Engineer: The target is a CYTH domain-containing protein from Alphaproteobacteria, possibly just one domain of it. The site spans several strands and nearby loop and helix residues.

Target sequence: MEIERKFLVKDDSWKSEILKSEKILQFYLTDENQTPTLRLRLKEATGILTIKYPSTSSSILIREEFEYEIPVKDVLAQQKSAKGQAIQKTRHHVSGPGNLVWEVDVFESPKAGLVLAEIELNNADDRIILPKWVGEEVTSDAAYSNIKMAFLDSKPT

Starting 80-residue minibinder: RIVKRKRGKLNSPSDLIKVLENIAENQKKHGEESAAKIFEKFAKLVKGRVTPEDLEKKAEETSGDNSDFLAILIRIAKKQ

Folding the sequences together gives this model.
Amino acid sequence: MEIERKFLVKDDSWKSEILKSEKILQFYLTDENQTPTLRLRLKEATGILTIKYPSTSSSILIREEFEYEIPVKDVLAQQKSAKGQAIQKTRHHVSGPGNLVWEVDVFESPKAGLVLAEIELNNADDRIILPKWVGEEVTSDAAYSNIKMAFLDSKPT
Amino acid sequence: RIVKRKRGKLNSPSDLIKVLENIAENQKKHGEESAAKIFEKFAKLVKGRVTPEDLEKKAEETSGDNSDFLAILIRIAKKQ
């Protein structure tokens, strides 16, 4: 069981602490409200299918995710069937206090220039020292979820 | 915020059967009996015929939004 916390970023001082970086292309094969959801991700040279169930109760914040490795060719072959917008971002693995490794995502599209930091913890009661570059916590703000960003008001303009 | 993850591979029709069975079992654990039955039915359809053409035909015979879901998984699995 994993606890995910998500934050905005105050400045770019995290860049000096990068351990590795990987390019991510991801898109959904299901509409925003469809259940279960299907997401494909190309992370460097690895294809990943993620299947998520909806919560059956809006008061429960437990997400179950099934992740399956698939051939890269299959991700690319399905790109034309994407729903919403594809997300392109670079994920940086960044060293932080307490030997924690942060995932800092720099978005290229949509929301070019958006930077989000995530940390996965094993215990809900974790007391962590936040890096100085970490800003406002947005864990519960749906506007910063990947699915919401993929299904922004796809204005045709 | 709380995430339970299961990991594996999806490279073949036999992998697809396992994926569908795993989803059905987890839906049962969460009291989602209607969803569990749908995925159990999908697993049975795949077990009966494993060619991509048979699977797509079976998916079309399933009504509603879930037929699109199965068709997507079949397209992914039939590549190998």
């Amino acid at each position: 069981m994993e606890i995910e916390r998500k934050f905005l970023v105050k400045d770019d001082s995290w860049k000096s602490e990068i351990l590795k970086s990987e390019k991510i292309l991801q898109f959904y094969l299901t509409d925003e409200n469809q259940t279960p959801t299907l997401r494909l991700r190309l992370k460097e040279a690895t294809g990943i299918l993620t299947i998520k169930y909806p919560s059956t109760s809006s008061s429960i914040l437990i997400r179950e995710e099934f992740e399956y490795e698939i051939p890269v060719k299959d991700v690319l072959a399905q790109q034309k069937s994407a729903k919403g917008q594809a997300i392109q971002k670079t994920r940086h693995h960044v060293s932080g206090p307490g030997n924690l490794v942060w995932e800092v995502d720099v978005f290229e599209s949509p929301k070019a220039g958006l930077v989000l930091a995530e940390i996965e913890l094993n215990n809900a009661d974790d007391r962590i020292i936040l890096p100085k570059w970490v800003g406002e916590e947005v864990t519960s703000d749906a506007a910063y979820s990947n699915i919401k960003m993929a299904f922004l008001d796809s204005k045709p303009t | 915020r709380i995430v339970k993850r299961k990991r594996g591979k999806l490279n073949s029709p036999s992998d697809l059967i396992k994926v569908l069975e795993n989803i059905a079992e987890n839906q049962k654990k969460h009291g989602e009996e209607s969803a569990a039955k749908i995925f159990e039915k999908f697993a049975k359809l795949v077990k009966g015929r494993v060619t991509p053409e048979d699977l797509e035909k079976k998916a079309e015979e399933t009504s509603g939004d879930n037929s699109d879901f199965l068709a997507i998984l079949i397209r992914i699995a039939k590549k190998q």

Analyst: All structures and binding outcomes here are computed predictions, not measurements. Each candidate is compared with the parent, the best design so far. The starting binder has no reliable placement on the target.

Engineer: What do V3->T and K9->L do in the binder's first strand?

Analyst: Neither original residue has dependable contacts. The candidate comes out behind in the prediction. It also lacks a reliable placement, so contacts cannot explain why.

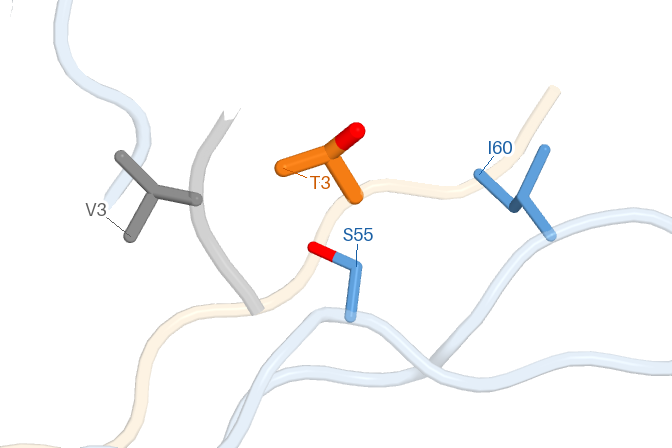
Binder V3->T near target S55 and I60, with the old side chain gray, the new one orange and target residues blue. Dashes in these pictures mark polar contacts in a single prediction; the text goes by what most predictions agree on, which may be fewer bonds.

Engineer: What about I23->L and H30->R in the binder's first helix, with D68->I in its fourth?

Analyst: Again there are no dependable starting contacts. This set is predicted to improve binding greatly and becomes the parent. The binder now docks, with L23 against target I51, Y53 and F66. Binder R30 touches target Y53 and T56, hydrogen-bonds to the P54 backbone and forms a salt bridge with E64. Binder I68 has no consistent partner. Hydrophobic packing beside a charge pair plausibly anchors the first helix, though no mutation is isolated.

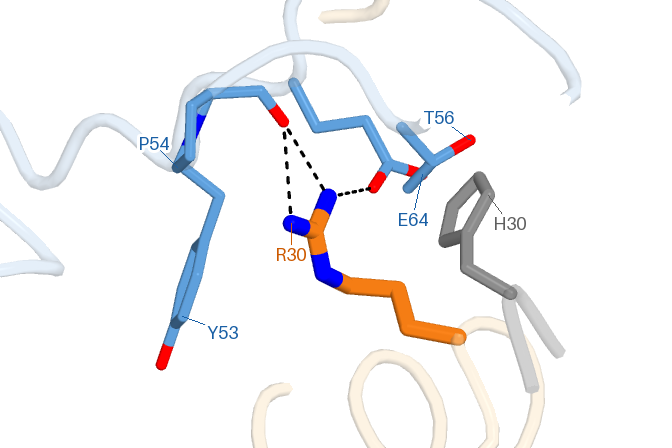
Binder H30->R with target Y53, P54, T56 and E64.

Engineer: How do K4->R, L10->Y and F69->W fare?

Analyst: Binder K4, in the strand, makes backbone hydrogen bonds with target R63 and E65. Loop residue L10 bonds likewise to target E69 and touches Y68 and I70, while fourth-helix F69 rests on target L38 and I51. The candidate falls far behind in the prediction. Reliable docking disappears, perhaps because the larger aromatics do not fit.

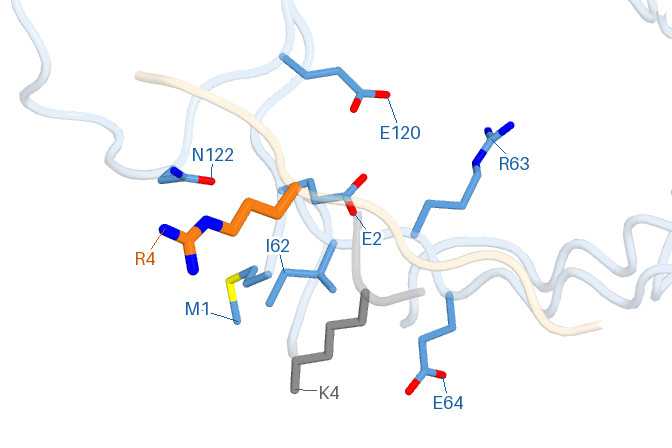
Binder K4->R with target M1, I62, R63 and E64.

Engineer: And F69->I alone?

Analyst: Replacing that ring against target L38 and I51 is predicted to improve binding, and the mutation is kept. Binder I69 touches target P36, and binder N22 gains contact with target F66. A smaller, branched hydrophobic group may let the helices settle better.

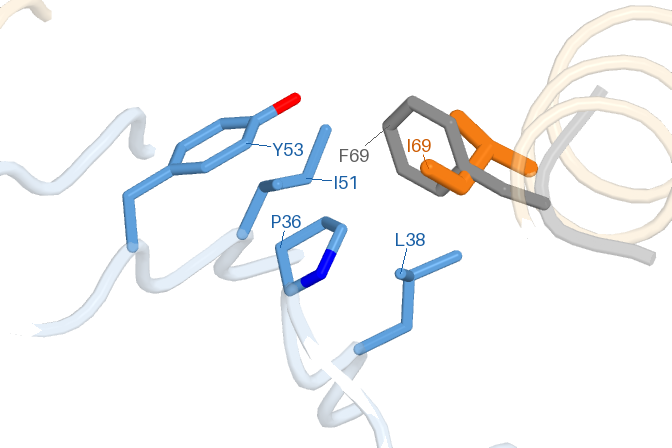
Binder F69->I with target P36, L38, I51 and Y53.

Engineer: What happens with L23->F and K79->E?

Analyst: Binder L23 sits against target I51 and F66, and loop residue K79 grazes target D74. The pair is predicted to impair binding severely. F23 retains those partners and adds target Y68, which binder L10 also touches, while E79 has no lasting contact. The ring may crowd the patch, or the glutamate may be repelled by target D74. Extra contacts need not mean a better fit.

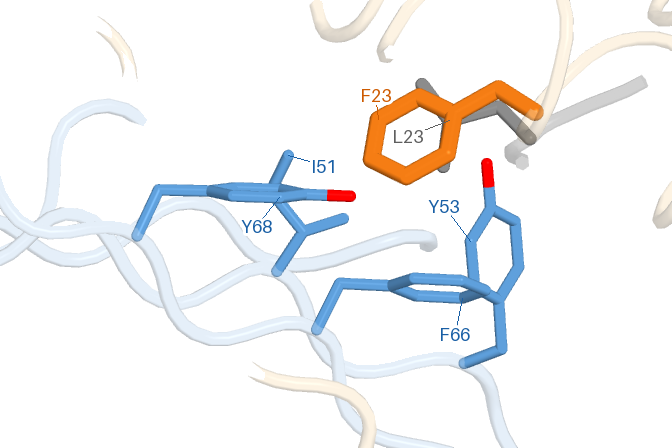
Binder L23->F with target I51, Y53, F66 and Y68.

Engineer: How about K4->D with K79->R?

Analyst: Besides its backbone bonds, binder K4 lies against target M1 and I62; K79 only brushes target D74. Predicted binding is essentially unchanged, so the parent stays. D4 keeps the backbone bonds despite sitting near the like charge of target E64, and R79 finds no regular partner. The backbone may matter most at position 4.

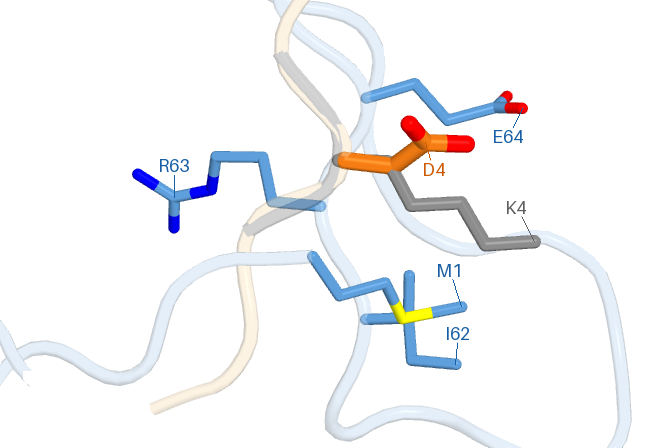
Binder K4->D with target M1, I62, R63 and E64.

Engineer: What does K6->R do?

Analyst: Binder K6, in the strand, pairs its backbone with target E65 and E67 and touches F66. The candidate comes out about level in the prediction and is not kept. Arginine preserves the charge and those contacts, which may explain the tie, although binder N22 loses target F66.

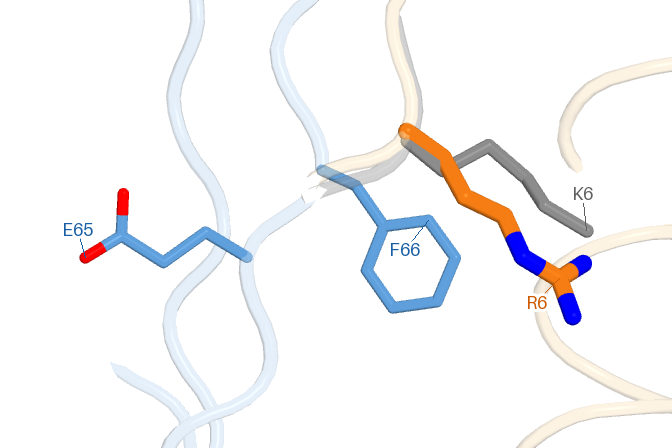
Binder K6->R with target E65 and F66.

Engineer: And K4->H together with Q27->I?

Analyst: Binder K4 touches target M1 and I62 alongside its backbone pairing, and first-helix Q27 leans on target Y53. This candidate comes out far behind in the prediction. Those contacts persist, and H4 adds a hydrogen bond to target E64. However, binder N26 loses its own bond to E64, and binder N11 and N22 lose target P71 and F66, respectively. Histidine may compete with N26, or isoleucine may nudge the helix.

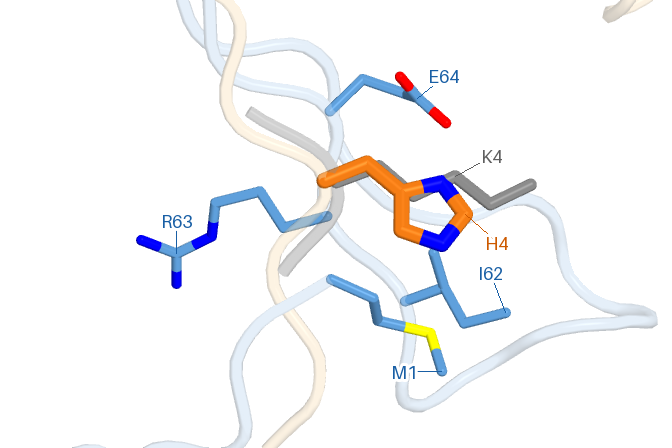
Binder K4->H with target M1, I62, R63 and E64.

Engineer: What follows from G8->W and I72->L?

Analyst: Binder G8 continues the strand pairing with target E67 and E69, while fourth-helix I72 meets target L29 and L38. Together the mutations are predicted to impair binding sharply, leaving no dependable docking. Tryptophan may not fit where glycine does, but the leucine's different shape could contribute.

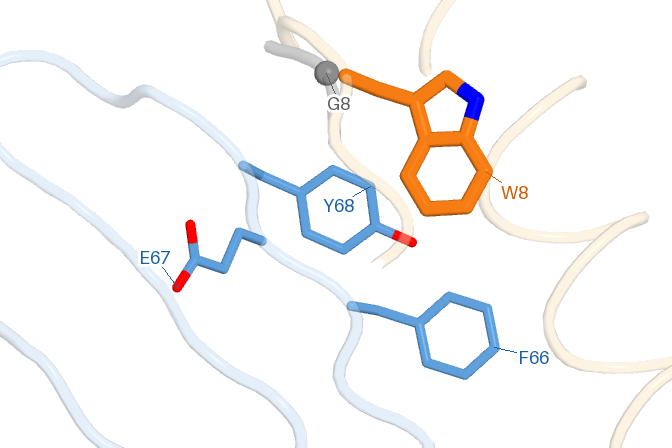
Binder G8->W with target F66, E67 and Y68.

Engineer: What about R1->K, I2->A and Q80->N, at the binder's ends?

Analyst: R1 makes a backbone bond with target E4. I2 pairs with target L61 and R63 and touches M1, I3 and I62. Q80 has no stable contact. The candidate comes out ahead in the prediction and becomes the parent. K1 keeps its bond, though near the positive target R63; A2 retains target M1 and the R63 bond; N80 stays free. Binder R5 gains packing against target E2. Smaller side chains may help seat the strand, but the credit cannot be divided.

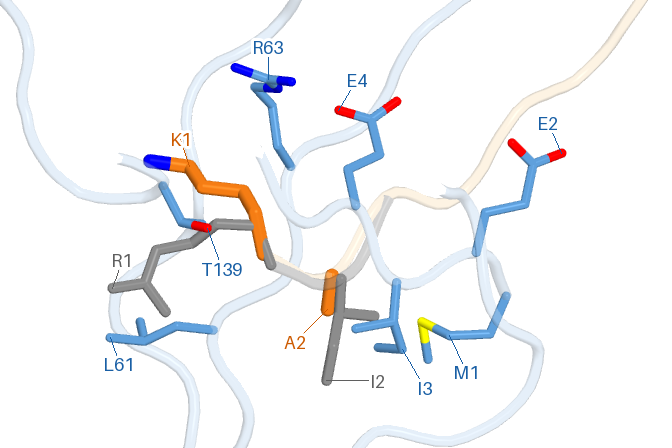
Binder I2->A and R1->K with target M1, E2, I3, E4, L61 and R63.

Engineer: How do R5->I and I76->H compare?

Analyst: Binder R5 reaches from the strand to form salt bridges with target E2, E4, E65, E67 and E120. Fourth-helix I76 touches target I70 and D74. The prediction puts this candidate far behind, with no reliable placement. Removing a positive charge from that acidic cluster is a likely cause, though the more polar histidine may also spoil packing.

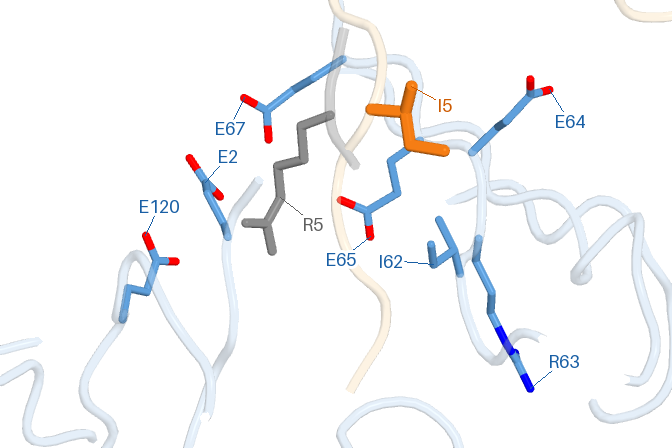
Binder R5->I with target E2, E65, E67 and E120.

Engineer: What do K1->S, K6->R and I72->T do together?

Analyst: Binder K1 pairs with target E4, K6 with target E65 and E67, and I72 covers target L29 and L38. The set is predicted to impair binding greatly. The backbone bonds survive and R6 adds a salt bridge to target E64, but T72 loses steady contact and the binder shifts. Despite new packing elsewhere, binder L23 leaves target F66 and binder N26 loses target E64. Threonine may be too small and polar for the target's leucines.

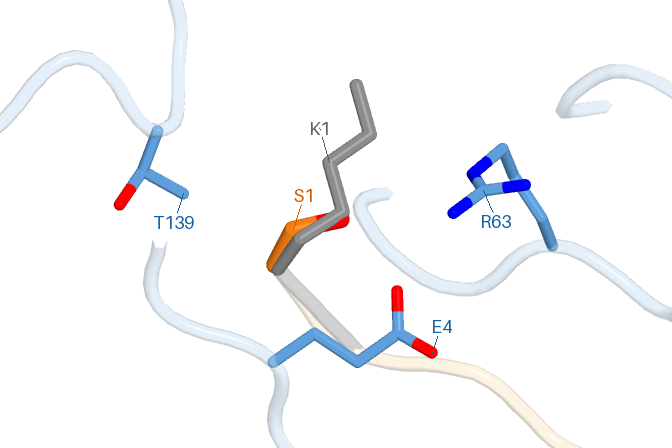
Binder K1->S with target E4, R63 and T139.

Engineer: And D65->S in the fourth helix?

Analyst: Binder D65 only skims target Q34 and T35. The prediction hardly moves, and the parent stays. S65 has similarly faint contact with target T35 and P36, so little seems gained or lost.

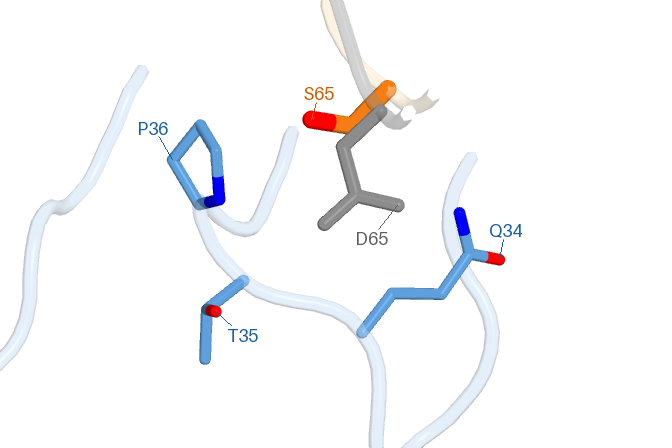
Binder D65->S with target Q34, T35 and P36.

Engineer: What does K1->G change?

Analyst: Binder K1 bonds to the target E4 backbone, with its charge near target R63. Predicted binding stays about the same, and the mutation is not kept. Glycine preserves the bond, suggesting the side chain is dispensable. Binder K79 also gains a backbone hydrogen bond to target K73.

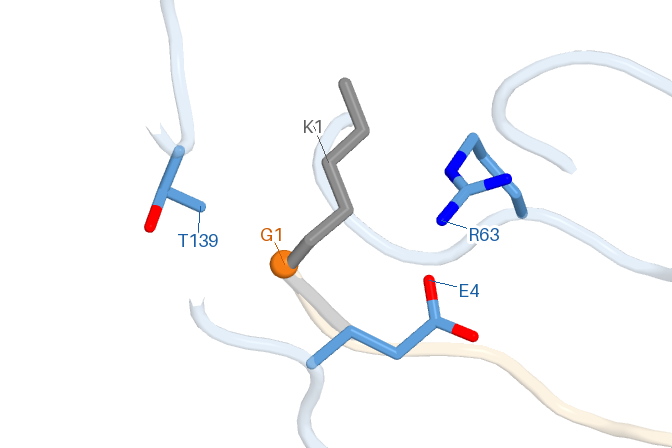
Binder K1->G with target E4, R63 and T139.

Engineer: How does K6->R fare with S67->G?

Analyst: Binder K6 pairs with target E65 and E67 and touches F66; fourth-helix S67 has no regular partner. This pair is predicted to improve binding, and both mutations carry forward. R6 keeps the same contacts and G67 makes no steady ones, but binder D65 now bonds to the target T35 backbone, and binder I76 gains target L49 and Q78. Since K6->R alone is neutral in an earlier parent, glycine may let the helix adjust, possibly with help from arginine.

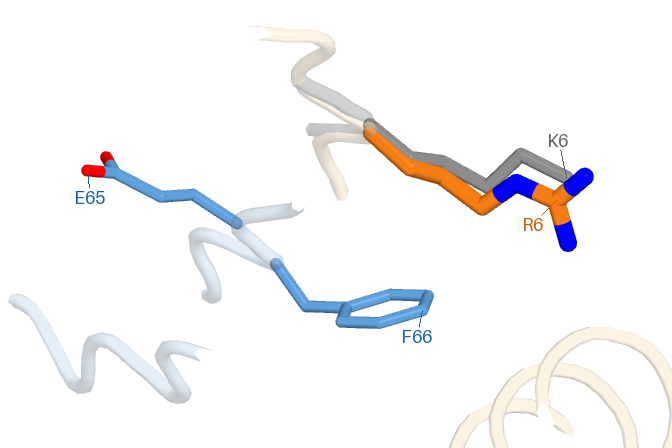
Binder K6->R with target E65 and F66.

Engineer: What about L23->A?

Analyst: Binder L23 nestles among target I51, Y53 and F66. Shortening it leaves the candidate far behind in the prediction. A23 merely grazes target Y53, and the binder's hydrogen bonds to target L61 and Y68 and its contact with P71 disappear. New contacts from binder R6 and N26 do not compensate. Alanine is probably too short to cover this hydrophobic patch.

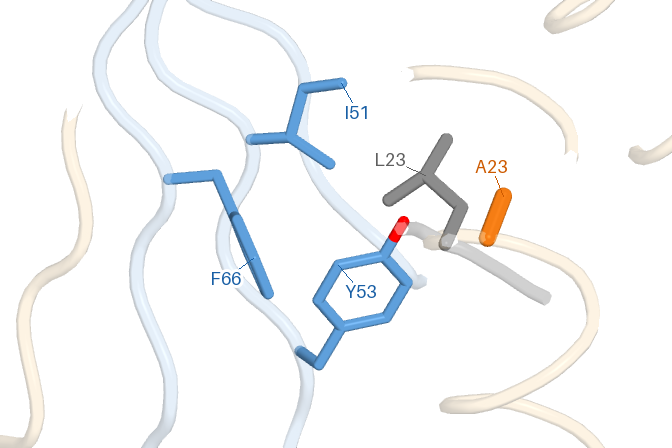
Binder L23->A with target I51, Y53 and F66.

Engineer: And K1->S by itself?

Analyst: Binder K1 contributes its backbone bond to target E4. The prediction is roughly a tie, so the parent stays. Serine keeps that bond and adds one to target R63, without evident benefit. With K1->S and K6->R each tolerated alone, I72->T is the likeliest cause of their combined candidate's setback.

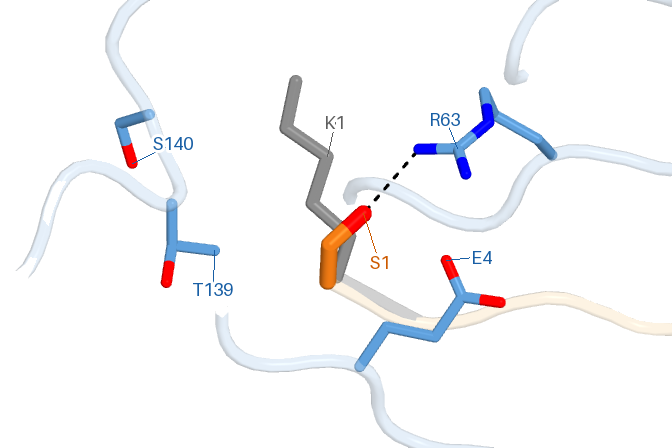
Binder K1->S with target E4, R63, T139 and S140.

Engineer: Which design is best overall?

Analyst: The one carrying R1->K, I2->A, K6->R, I23->L, H30->R, S67->G, D68->I, F69->I and Q80->N. It comes out far ahead of the start in the prediction, with a confidently modelled interface.

Final sequence: KAVKRRRGKLNSPSDLIKVLENLAENQKKRGEESAAKIFEKFAKLVKGRVTPEDLEKKAEETSGDNGIILAILIRIAKKN

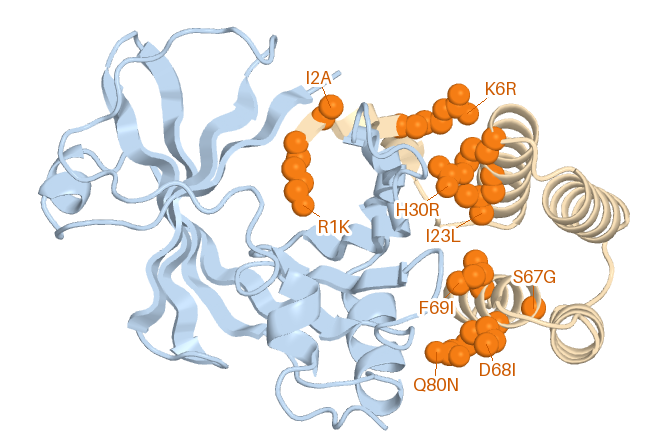
The final complex, with the target pale blue, the binder pale orange and side chains that differ from the start as orange spheres.

Engineer: What does this target want from a binder?

Analyst: The predictions favor a binder strand, positions 1 to 8, that pairs its backbone with the target's strands and presents R5 and R7 to the glutamate cluster. Position 1 tolerates varied side chains, and alanine suffices at 2. In the first helix they favor a medium-sized aliphatic residue, L23, against target I51, Y53 and F66, with positive R30 reaching target E64. In the fourth they favor isoleucines: 69 against target P36 and L38, 72 against L29 and L38, and 76 against L49, I70 and Q78.

The clearest thing to avoid is shrinking binder position 23 to alanine. With less certainty, because these mutations come in combinations, the predictions also disfavor aromatics at binder positions 8, 10 and 23, tryptophan at 69, polar residues at 72 or 76, histidine at 4 paired with isoleucine at 27, and loss of the positive charge at 5.